The target was a phosphotyrosine protein phosphatase I domain-containing protein from Corynebacterium, of which the sequence used here may represent a single domain. Its site consisted mostly of loops, with some helical residues, and mixed polar and charged side chains with a few hydrophobic ones.

Target sequence: MNPDKPAVYFLCNSNCGKSQMAEALLRRRIGDAAEIRSAGVDPGERVNAEAAASVARAGADMSGAVPEPVDPAFAERARVVVVGSAVVEPILAESAVERWEIDEPSLRGIEGARRMDLIRDQIDARVAALAERLRR

The binder was a nanobody of 117 residues, numbered sequentially along the chain and not by an antibody scheme.

Starting sequence: EVQLVESGGGLVQPGGSLRLSCAASGGTIRNGIMGWFRQAPGKEREFVAAILTVDGKTAYADSVKGRFTISADNSKNTAYLQMNSLKPEDTAVYYCAKERGYNYADWGQGTLVTVSS

Predicted starting complex, target first:
């Protein structure tokens, strides 16, 4: 139907939390208006249950997602957004990505559901801004 | 997955210093958080310090602030814990760990630190 719709690719380290959250939150906001994927530079085995619960509290869903390695072919044609501090080289040049700095609450002693909610809220603010840019 | 090996533990007098090392193999430390934990006999394992290796941001348990310093050398794939002004209550087995997927998933075998006269 719309073969020229934008493609968005969220990357983090493990694809267990931050990039999955970003994918779920953007999909909640814009649905099929973009082709949305996420990956990890060092993928884990499964999504983090507390991260999944956190986005569910915000009305998004990542519970069925599976961490994946970076797909270079998709990365070449997508808007690539690194969510956090992942080092993407040598897979991608740092100049080829948009980077969202995300504060890590565990470094301030905040753990569990509160940690994940604080991470989610930072990501959702960035996702909301991205969704507005994609509408234009 | 990385394999972690701690070293540098030993017997030290109160007020002394030790430097612990955590050498990683089979993977890099630069994509995550490295942490130090300790477990005294009969007690639960407790958090000591953490470092986000890409930019050097750190966190410490209140009981060690000002006395302990965590660092990392990404080129040597090694994290460190400098322990100064040691007290008998610092006696424990010290573990390093690497966070993956929002959990500390990779753990060393531990190194014993004994602070005693």
């Amino acid at each position: 139907m719309n073969p020229d719709k934008p493609a968005v690719y969220f990357l983090c380290n493990s694809n267990c939390g931050k990039s999955q959250m970003a994918e779920a939150l953007l999909r909640r906001r814009i649905g099929d208006a973009a082709e949305i994927r996420s990956a990890g530079v060092d993928p884990g085995e499964r999504v983090n249950a507390e991260a999944a619960a956190s986005v569910a509290r915000a009305g998004a869903d990542m519970s069925g997602a599976v961490p994946e390695p970076v797909d270079p072919a998709f990365a070449e044609r997508a808007r690539v957004v690194v969510v956090g501090s992942a080092v993407v080289e040598p897979i991608l040049a740092e100049s080829a990505v948009e980077r969202w700095e995300i504060d890590e609450p565990s470094l301030r002693g905040i753990e569990g559901a509160r940690r994940m909610d604080l991470i989610r809220d930072q990501i959702d603010a960035r996702v909301a801004a991205l969704a507005e840019r994609l509408r234009r | 997955e990385v394999q972690l090996v701690e070293s540098g533990g030993g017997l030290v007098q109160p007020g002394g210093s030790l430097r612990l090392s955590c050498a990683a193999s089979g993977g890099t430390i630069r994509n995550g958080i490295m942490g130090w934990f300790r477990q005294a006999p009969g007690k639960e394992r407790e958090f000591v310090a953490a470092i986000l290796t890409v930019d050097g941001k750190t966190a410490y348990a209140d009981s060690v602030k000002g006395r302990f310093t965590i660092s990392a050398d990404n080129s040597k794939n090694t994290a460190y814990l400098q322990m100064n002004s040691l007290k008998p209550e610092d006696t424990a087995v010290y573990y390093c760990a690497k966070e993956r997927g929002y959990n500390y998933a990779d753990w060393g075998q531990g190194t014993l630190v004994t602070v005693s006269s």

Every structure below was modelled, and each gain, loss or lack of effect was estimated by computation, not measured. Each mutant carried a single change and was compared with the template, meaning the best design up to that point.

The first mutant, Ile33Arg, replaced a CDR1 isoleucine that rested against the target's Glu104. It underperformed in silico, and no reliable binding pose emerged. Arginine might have been expected to suit a nearby glutamate, but its broad guanidinium group may have been hard to accommodate here.

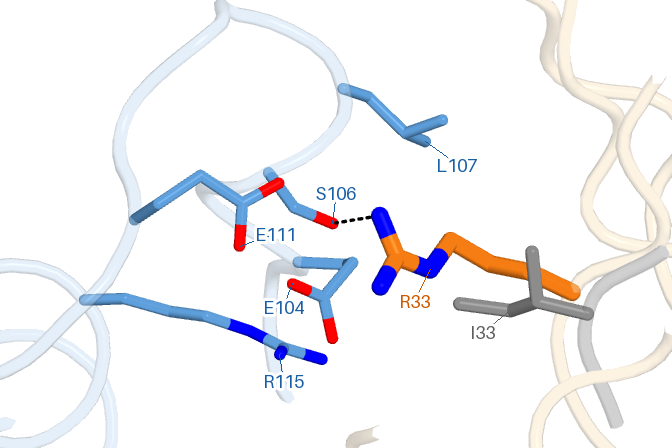
Ile33Arg near the target's Glu104, Ser106 and Arg115, with the old side chain in gray, the new one in orange and target residues in blue. Only one of the repeated predictions is pictured each time, with dashes for its possible hydrogen bonds; the description keeps to bonds found in a majority of the models.

In CDR2, Leu52Phe altered a residue that made hydrophobic contact with the target's Leu107. Predicted affinity decreased sharply, and the complex could not be modelled with confidence. Both side chains are nonpolar, so the likely difficulty was shape, a rigid ring being larger and flatter than branched leucine.

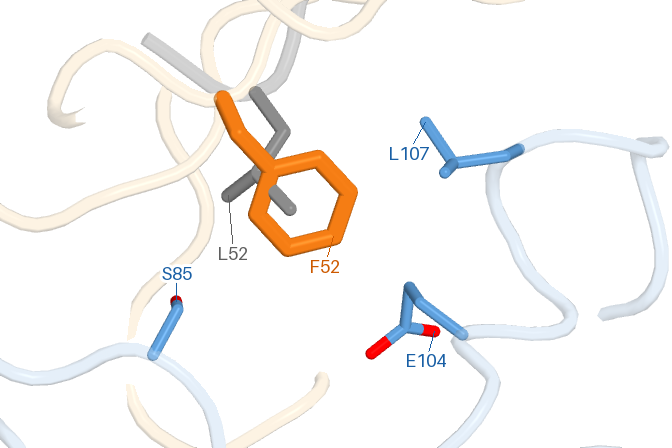
Leu52Phe with the target's Ser85, Glu104 and Leu107.

Tyr102Trp changed a CDR3 tyrosine that lay against the target's Gly17, Lys18, Asn48, Arg115 and Met116 and hydrogen-bonded to the backbone of Lys18. Computed binding went down steeply, leaving no dependable pose. Tryptophan is bulkier and lacks the hydroxyl, and either difference could have mattered in so enclosed a position.

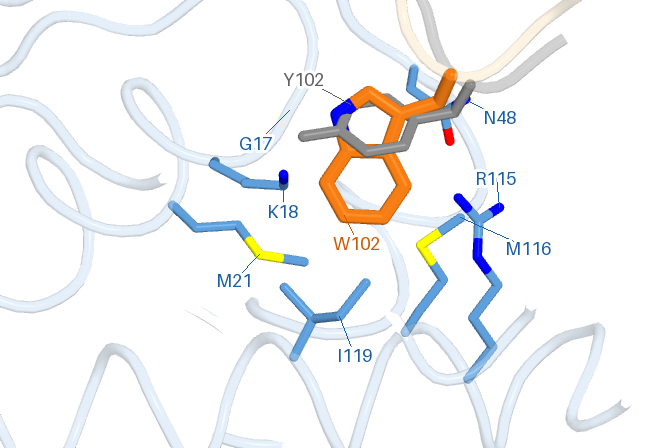
Tyr102Trp among the target's Gly17, Lys18, Asn48, Arg115 and Met116.

Arg30Lys exchanged one basic residue for another at a CDR1 position touching the target's Val87. The change was expected to hurt, and the placement of the nanobody became uncertain. Since the charge was retained, arginine probably contributed something more, such as its reach or its flat end group.

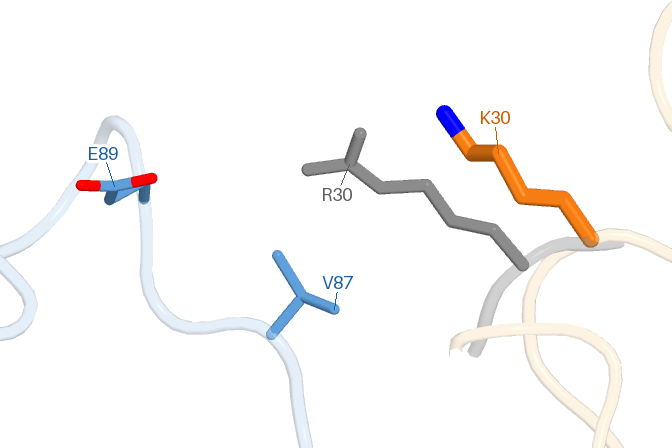
Arg30Lys beside the target's Val87 and Glu89.

Tyr102His put a smaller ring in place of the tyrosine that spanned the target's Gly17, Lys18, Asn48, Arg115 and Met116. This mutant underperformed badly in silico and gave no trustworthy pose. Histidine was presumably too short to fill the space or reach the Lys18 backbone. With both a larger and a smaller ring disfavored, the fit appeared specific to tyrosine.

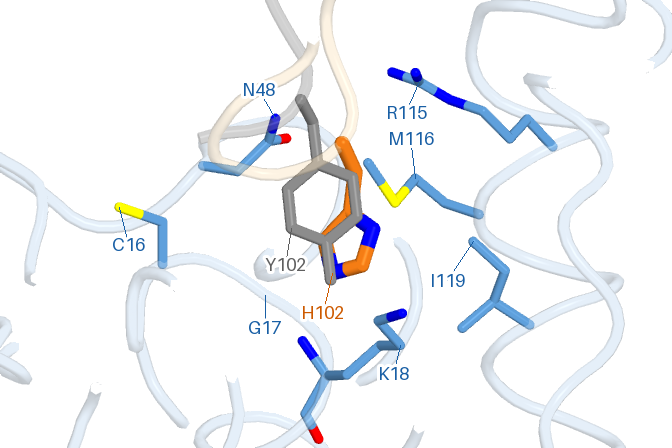
Tyr102His with the target's Gly17, Lys18, Asn48 and Arg115.

Ile33Lys returned to the CDR1 isoleucine that contacted the target's Glu104. Predicted affinity increased, and the mutant became the template. Lys33 formed a hydrogen bond to the target's Ser106, although it also lay near the like charge of Arg115. Elsewhere, the binder's Asn31 and Val54 gained contact with the target's Val87, and Asn31 hydrogen-bonded to its backbone. A slender chain ending in a compact donor may have reached Ser106 where the wider arginine could not, and the adjustments around Val87 may have added to the gain.

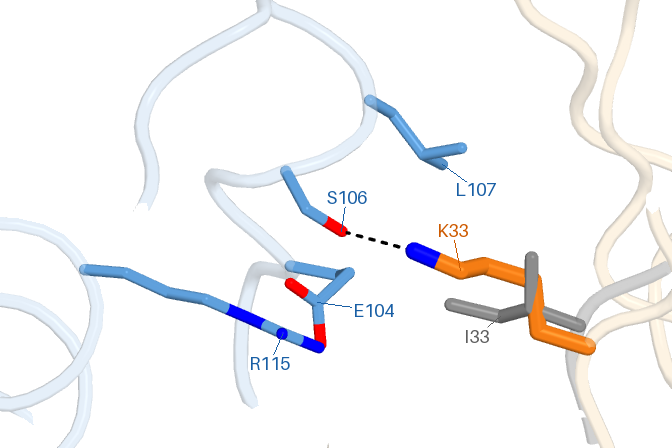
Ile33Lys with the target's Glu104, Ser106, Leu107 and Arg115.

On this template, Ala59Pro changed a CDR2 alanine that sat against the target's Leu107. Computed binding fell heavily, and no convincing complex was obtained. Proline restricts the backbone and removes its amide hydrogen, so it may have distorted the stretch of nanobody facing Leu107.

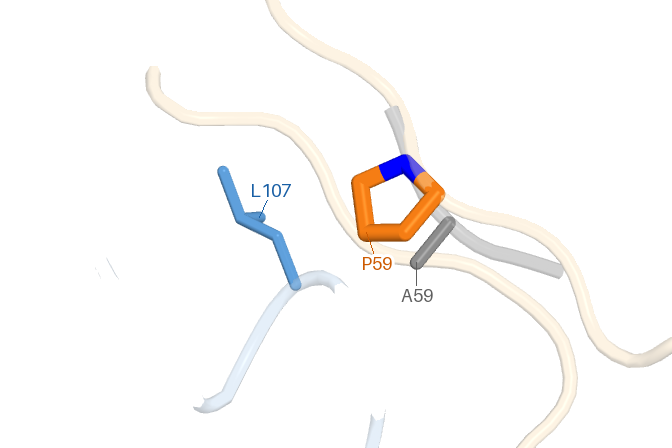
Ala59Pro next to the target's Leu107.

Glu99Leu replaced the CDR3 glutamate that formed a salt bridge with the target's Arg115. The change was expected to hurt greatly, and the pose was left unresolved. Leucine cannot pair with a guanidinium group, and the loss of the acid may also have left the binder's Lys33 and the target's Arg115 close together without a compensating charge.

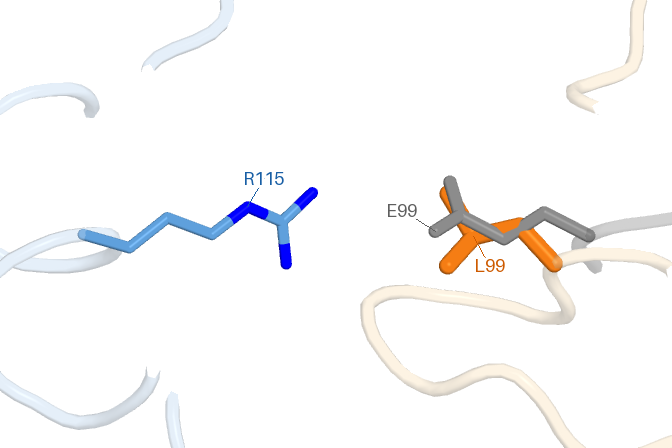
Glu99Leu opposite the target's Arg115.

Tyr102Trp was then tested in the Lys33 background, where the tyrosine kept its earlier contacts and also made a hydrogen bond through its own backbone to the target's Arg115. Predicted affinity again decreased steeply, with no reliable pose. The change in CDR1 had apparently done nothing to make room for an indole in CDR3.

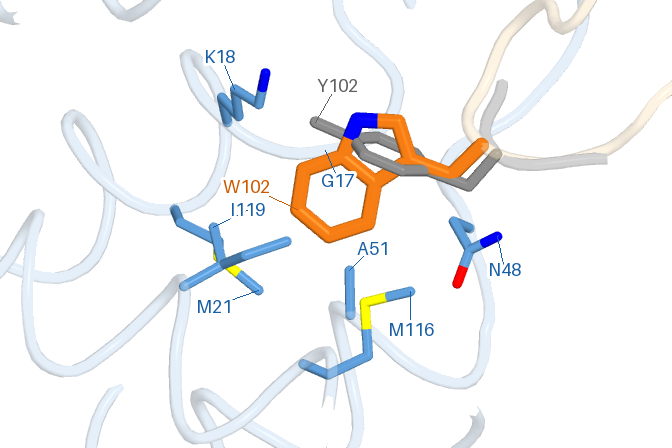
Tyr102Trp with the target's Gly17, Lys18, Met21, Asn48 and Met116.

Asn31Tyr altered a CDR1 asparagine that touched the target's Asn13 and Val87, bonding to the former through its own backbone and to the backbone of the latter. The mutant underperformed by a wide margin in silico and could not be placed with any certainty. A long aromatic side chain probably could not reproduce the close polar contacts of a short amide.

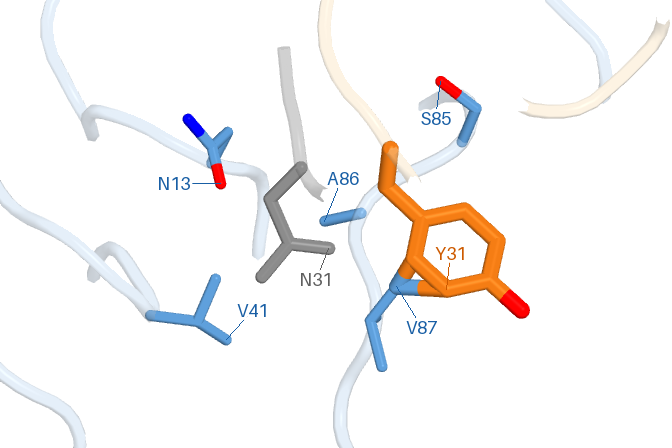
Asn31Tyr among the target's Asn13, Ser85, Ala86 and Val87.

Gly101His added a side chain to a CDR3 position whose backbone hydrogen-bonded to the target's Asn48. Computed binding went down sharply, and the model offered no credible pose. The rigid imidazole ring may have been the wrong size or shape for the neighboring target loops.

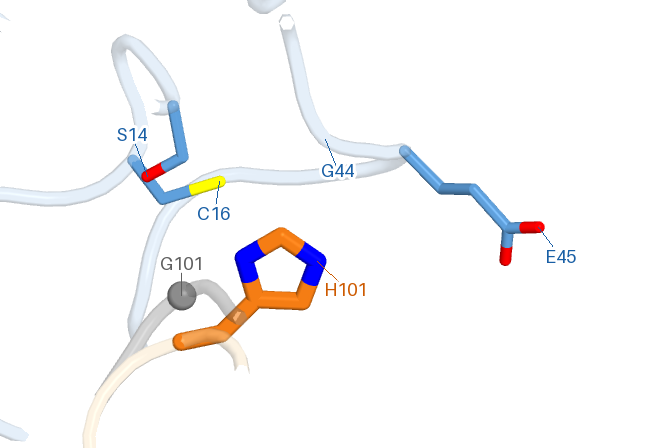
Gly101His near the target's Ser14, Cys16, Gly44 and Glu45.

Leu52Phe was also examined on the Lys33 template, with the leucine still lying against the target's Leu107. As before, a large decrease in affinity was predicted and the binding mode was uncertain. The same result in both backgrounds strengthened the inference that this contact suited an aliphatic side chain better than a ring.

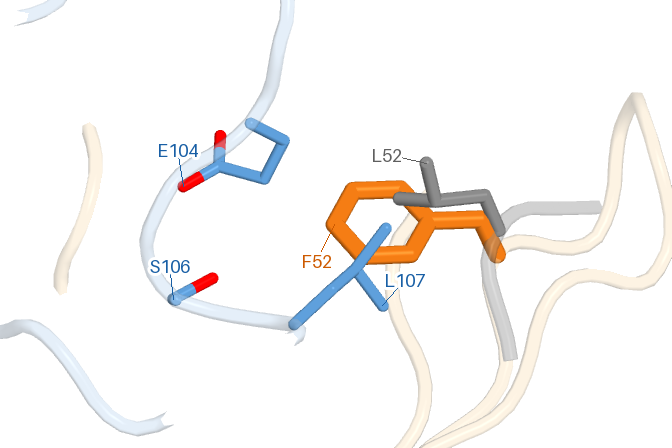
Leu52Phe with the target's Glu104, Ser106 and Leu107.

Gly101Asn revisited the CDR3 glycine and its backbone hydrogen bond to the target's Asn48. This mutant strongly outperformed the template in silico and replaced it. Asn101 kept the backbone bond, nestled against the target's Cys16 and Asn48, and added hydrogen bonds to Asn48 and the backbone of Arg46. The binder's Tyr102 meanwhile lost its packing contact with the target's Lys18. A small amide, able both to donate and to accept hydrogen bonds, seems to have matched polar groups that glycine left unused and that histidine fitted poorly.

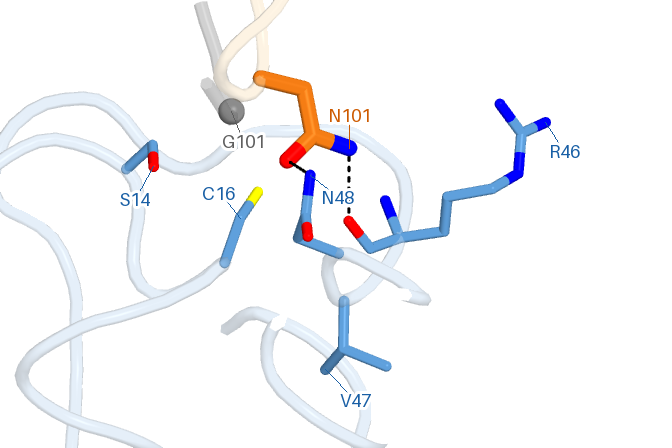
Gly101Asn with the target's Cys16, Arg46, Val47 and Asn48.

In the template now carrying Lys33 and Asn101, Tyr102Asp replaced a tyrosine that touched the target's Gly17, Asn48, Arg115 and Met116 and hydrogen-bonded with Lys18 and Arg115. Predicted affinity dropped steeply, and no dependable structure of the complex resulted. Although basic target residues lay nearby, a short carboxylate probably could not make up for the lost aromatic surface and would have been costly to bury.

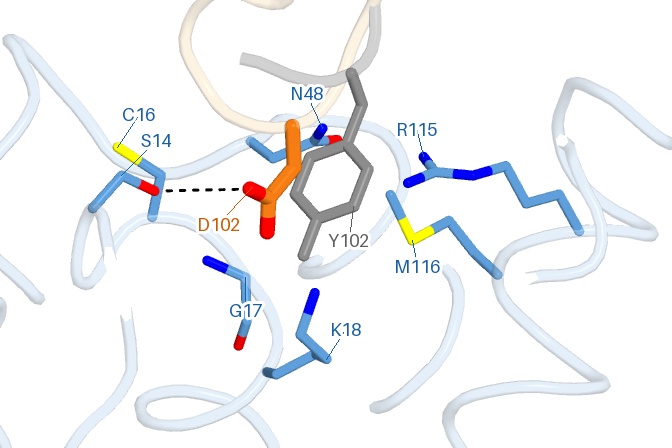
Tyr102Asp among the target's Gly17, Lys18, Asn48, Arg115 and Met116.

Lys33Ile restored the original CDR1 residue in place of the lysine that bonded to the target's Ser106 and lay near Arg115. Computed binding went down, so the lysine stayed. Isoleucine regained its contact with the target's Glu104 but could not bond to Ser106. This suggested that the hydrogen bond outweighed any repulsion from Arg115, and that lysine remained useful alongside Asn101.

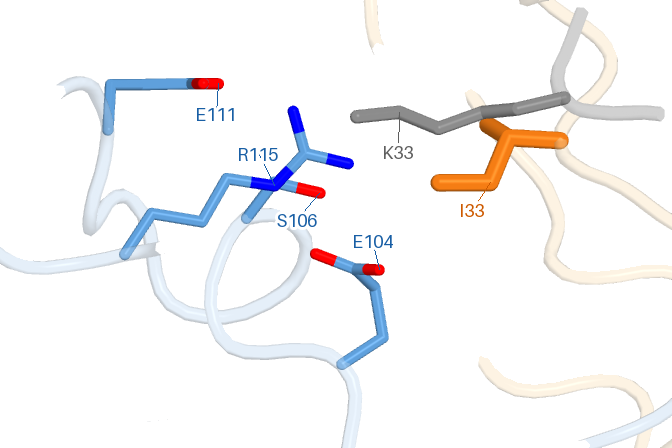
Lys33Ile with the target's Glu104, Ser106 and Arg115.

Ala50Thr enlarged a CDR2 residue that only grazed the target's Leu107. Predicted affinity was essentially unchanged, and the template was retained. Threonine made similarly marginal contact, while the binder's Lys57 came to rest against Leu107 without evident benefit. The position appeared too peripheral for a modest increase in size to matter.

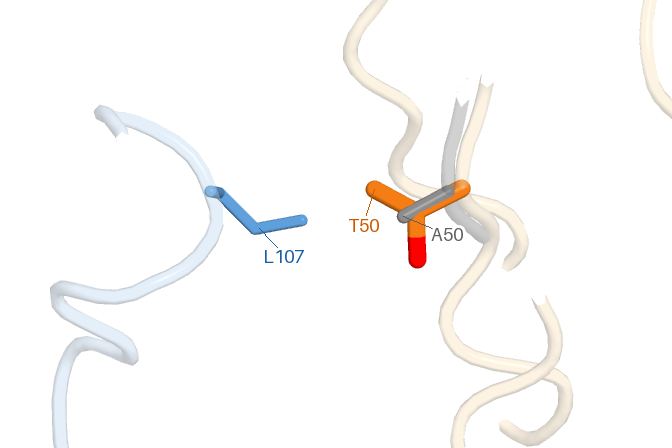
Ala50Thr near the target's Leu107.

Lys33Trp substituted a large aromatic residue for the lysine hydrogen-bonded to the target's Ser106. The change was expected to hurt severely, and it yielded no well-supported pose. Tryptophan probably crowded the site while failing to put a donor where the lysine amine had been, in keeping with the earlier result for arginine.

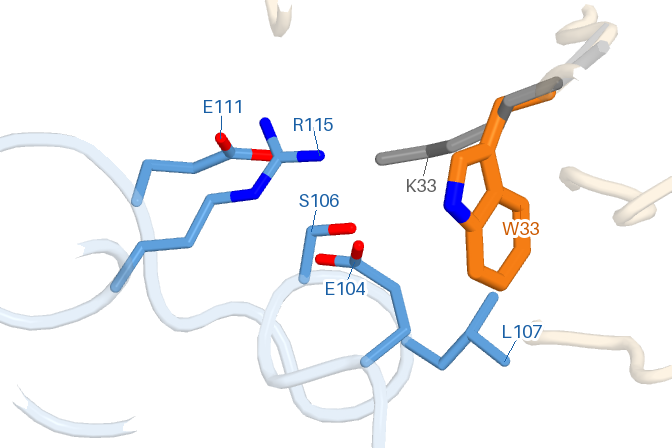
Lys33Trp, laid onto the earlier design's pose, with the target's Glu104, Ser106, Leu107 and Arg115.

Val54Ser changed a CDR2 valine that leaned on the target's Ser85. Computed binding went up substantially, and the change was kept. Ser54 preserved the contact and added a hydrogen bond to Ser85. In CDR1, Arg30 gained hydrogen bonds to the backbone of the target's Val87 and Glu89, and Asn31 came into contact with Ala86. A small hydroxyl likely suited the polar Ser85 better than valine's methyl groups did, and may have let CDR1 settle more closely against the same target loop.

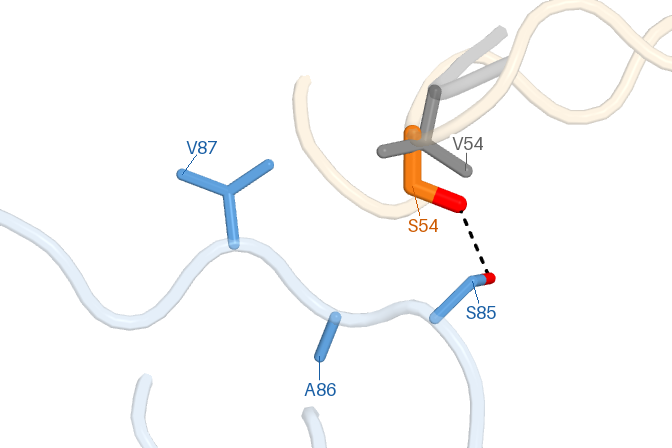
Val54Ser beside the target's Ser85, Ala86 and Val87.

This last mutant was the best design overall. It combined Ile33Lys, Val54Ser and Gly101Asn, far outperformed the starting nanobody in silico, and had a confidently modelled interface.

Final sequence: EVQLVESGGGLVQPGGSLRLSCAASGGTIRNGKMGWFRQAPGKEREFVAAILTSDGKTAYADSVKGRFTISADNSKNTAYLQMNSLKPEDTAVYYCAKERNYNYADWGQGTLVTVSS

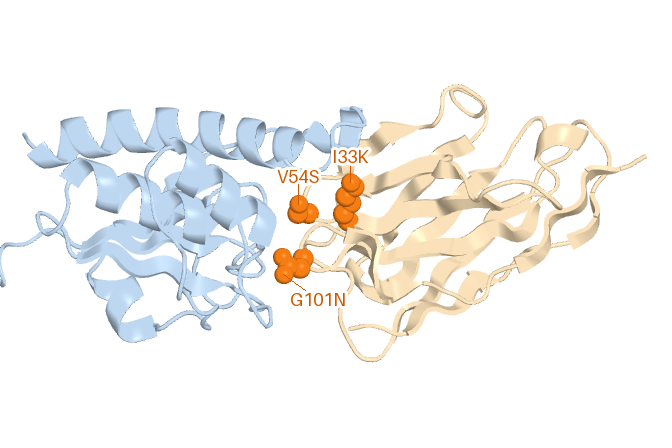
The final complex, with the target in pale blue, the binder in pale orange and the side chains that differ from the start as orange spheres.

Taken together, the predictions favored a binder that met this target's loops with well-placed hydrogen-bonding groups. In CDR3, they favored a small amide at position 101 for the target's Cys16, Arg46 and Asn48, tyrosine at 102 against Gly17, Asn48, Arg115 and Met116, and glutamate at 99 to pair with Arg115. In CDR1, the preferred residues were arginine at 30 and asparagine at 31, which engaged the target's Asn13 and the loop from Ala86 to Glu89, and a slender lysine at 33 to reach Ser106. In CDR2, serine at 54 suited the target's Ser85, while leucine at 52 and alanine at 59 provided nonpolar contact with Leu107. Position 50 accepted alanine or threonine.

The predictions disfavored introducing aromatic rings at binder positions 31, 33, 52 and 101, as well as arginine at 33, lysine at 30, proline at 59, leucine at 99 and every tested replacement for Tyr102. Because those mutants lacked reliable poses, the reasons offered for them remain tentative. The computed gains all came from giving a glycine or a hydrophobic residue a slim or small polar side chain with a hydrogen-bonding partner within reach.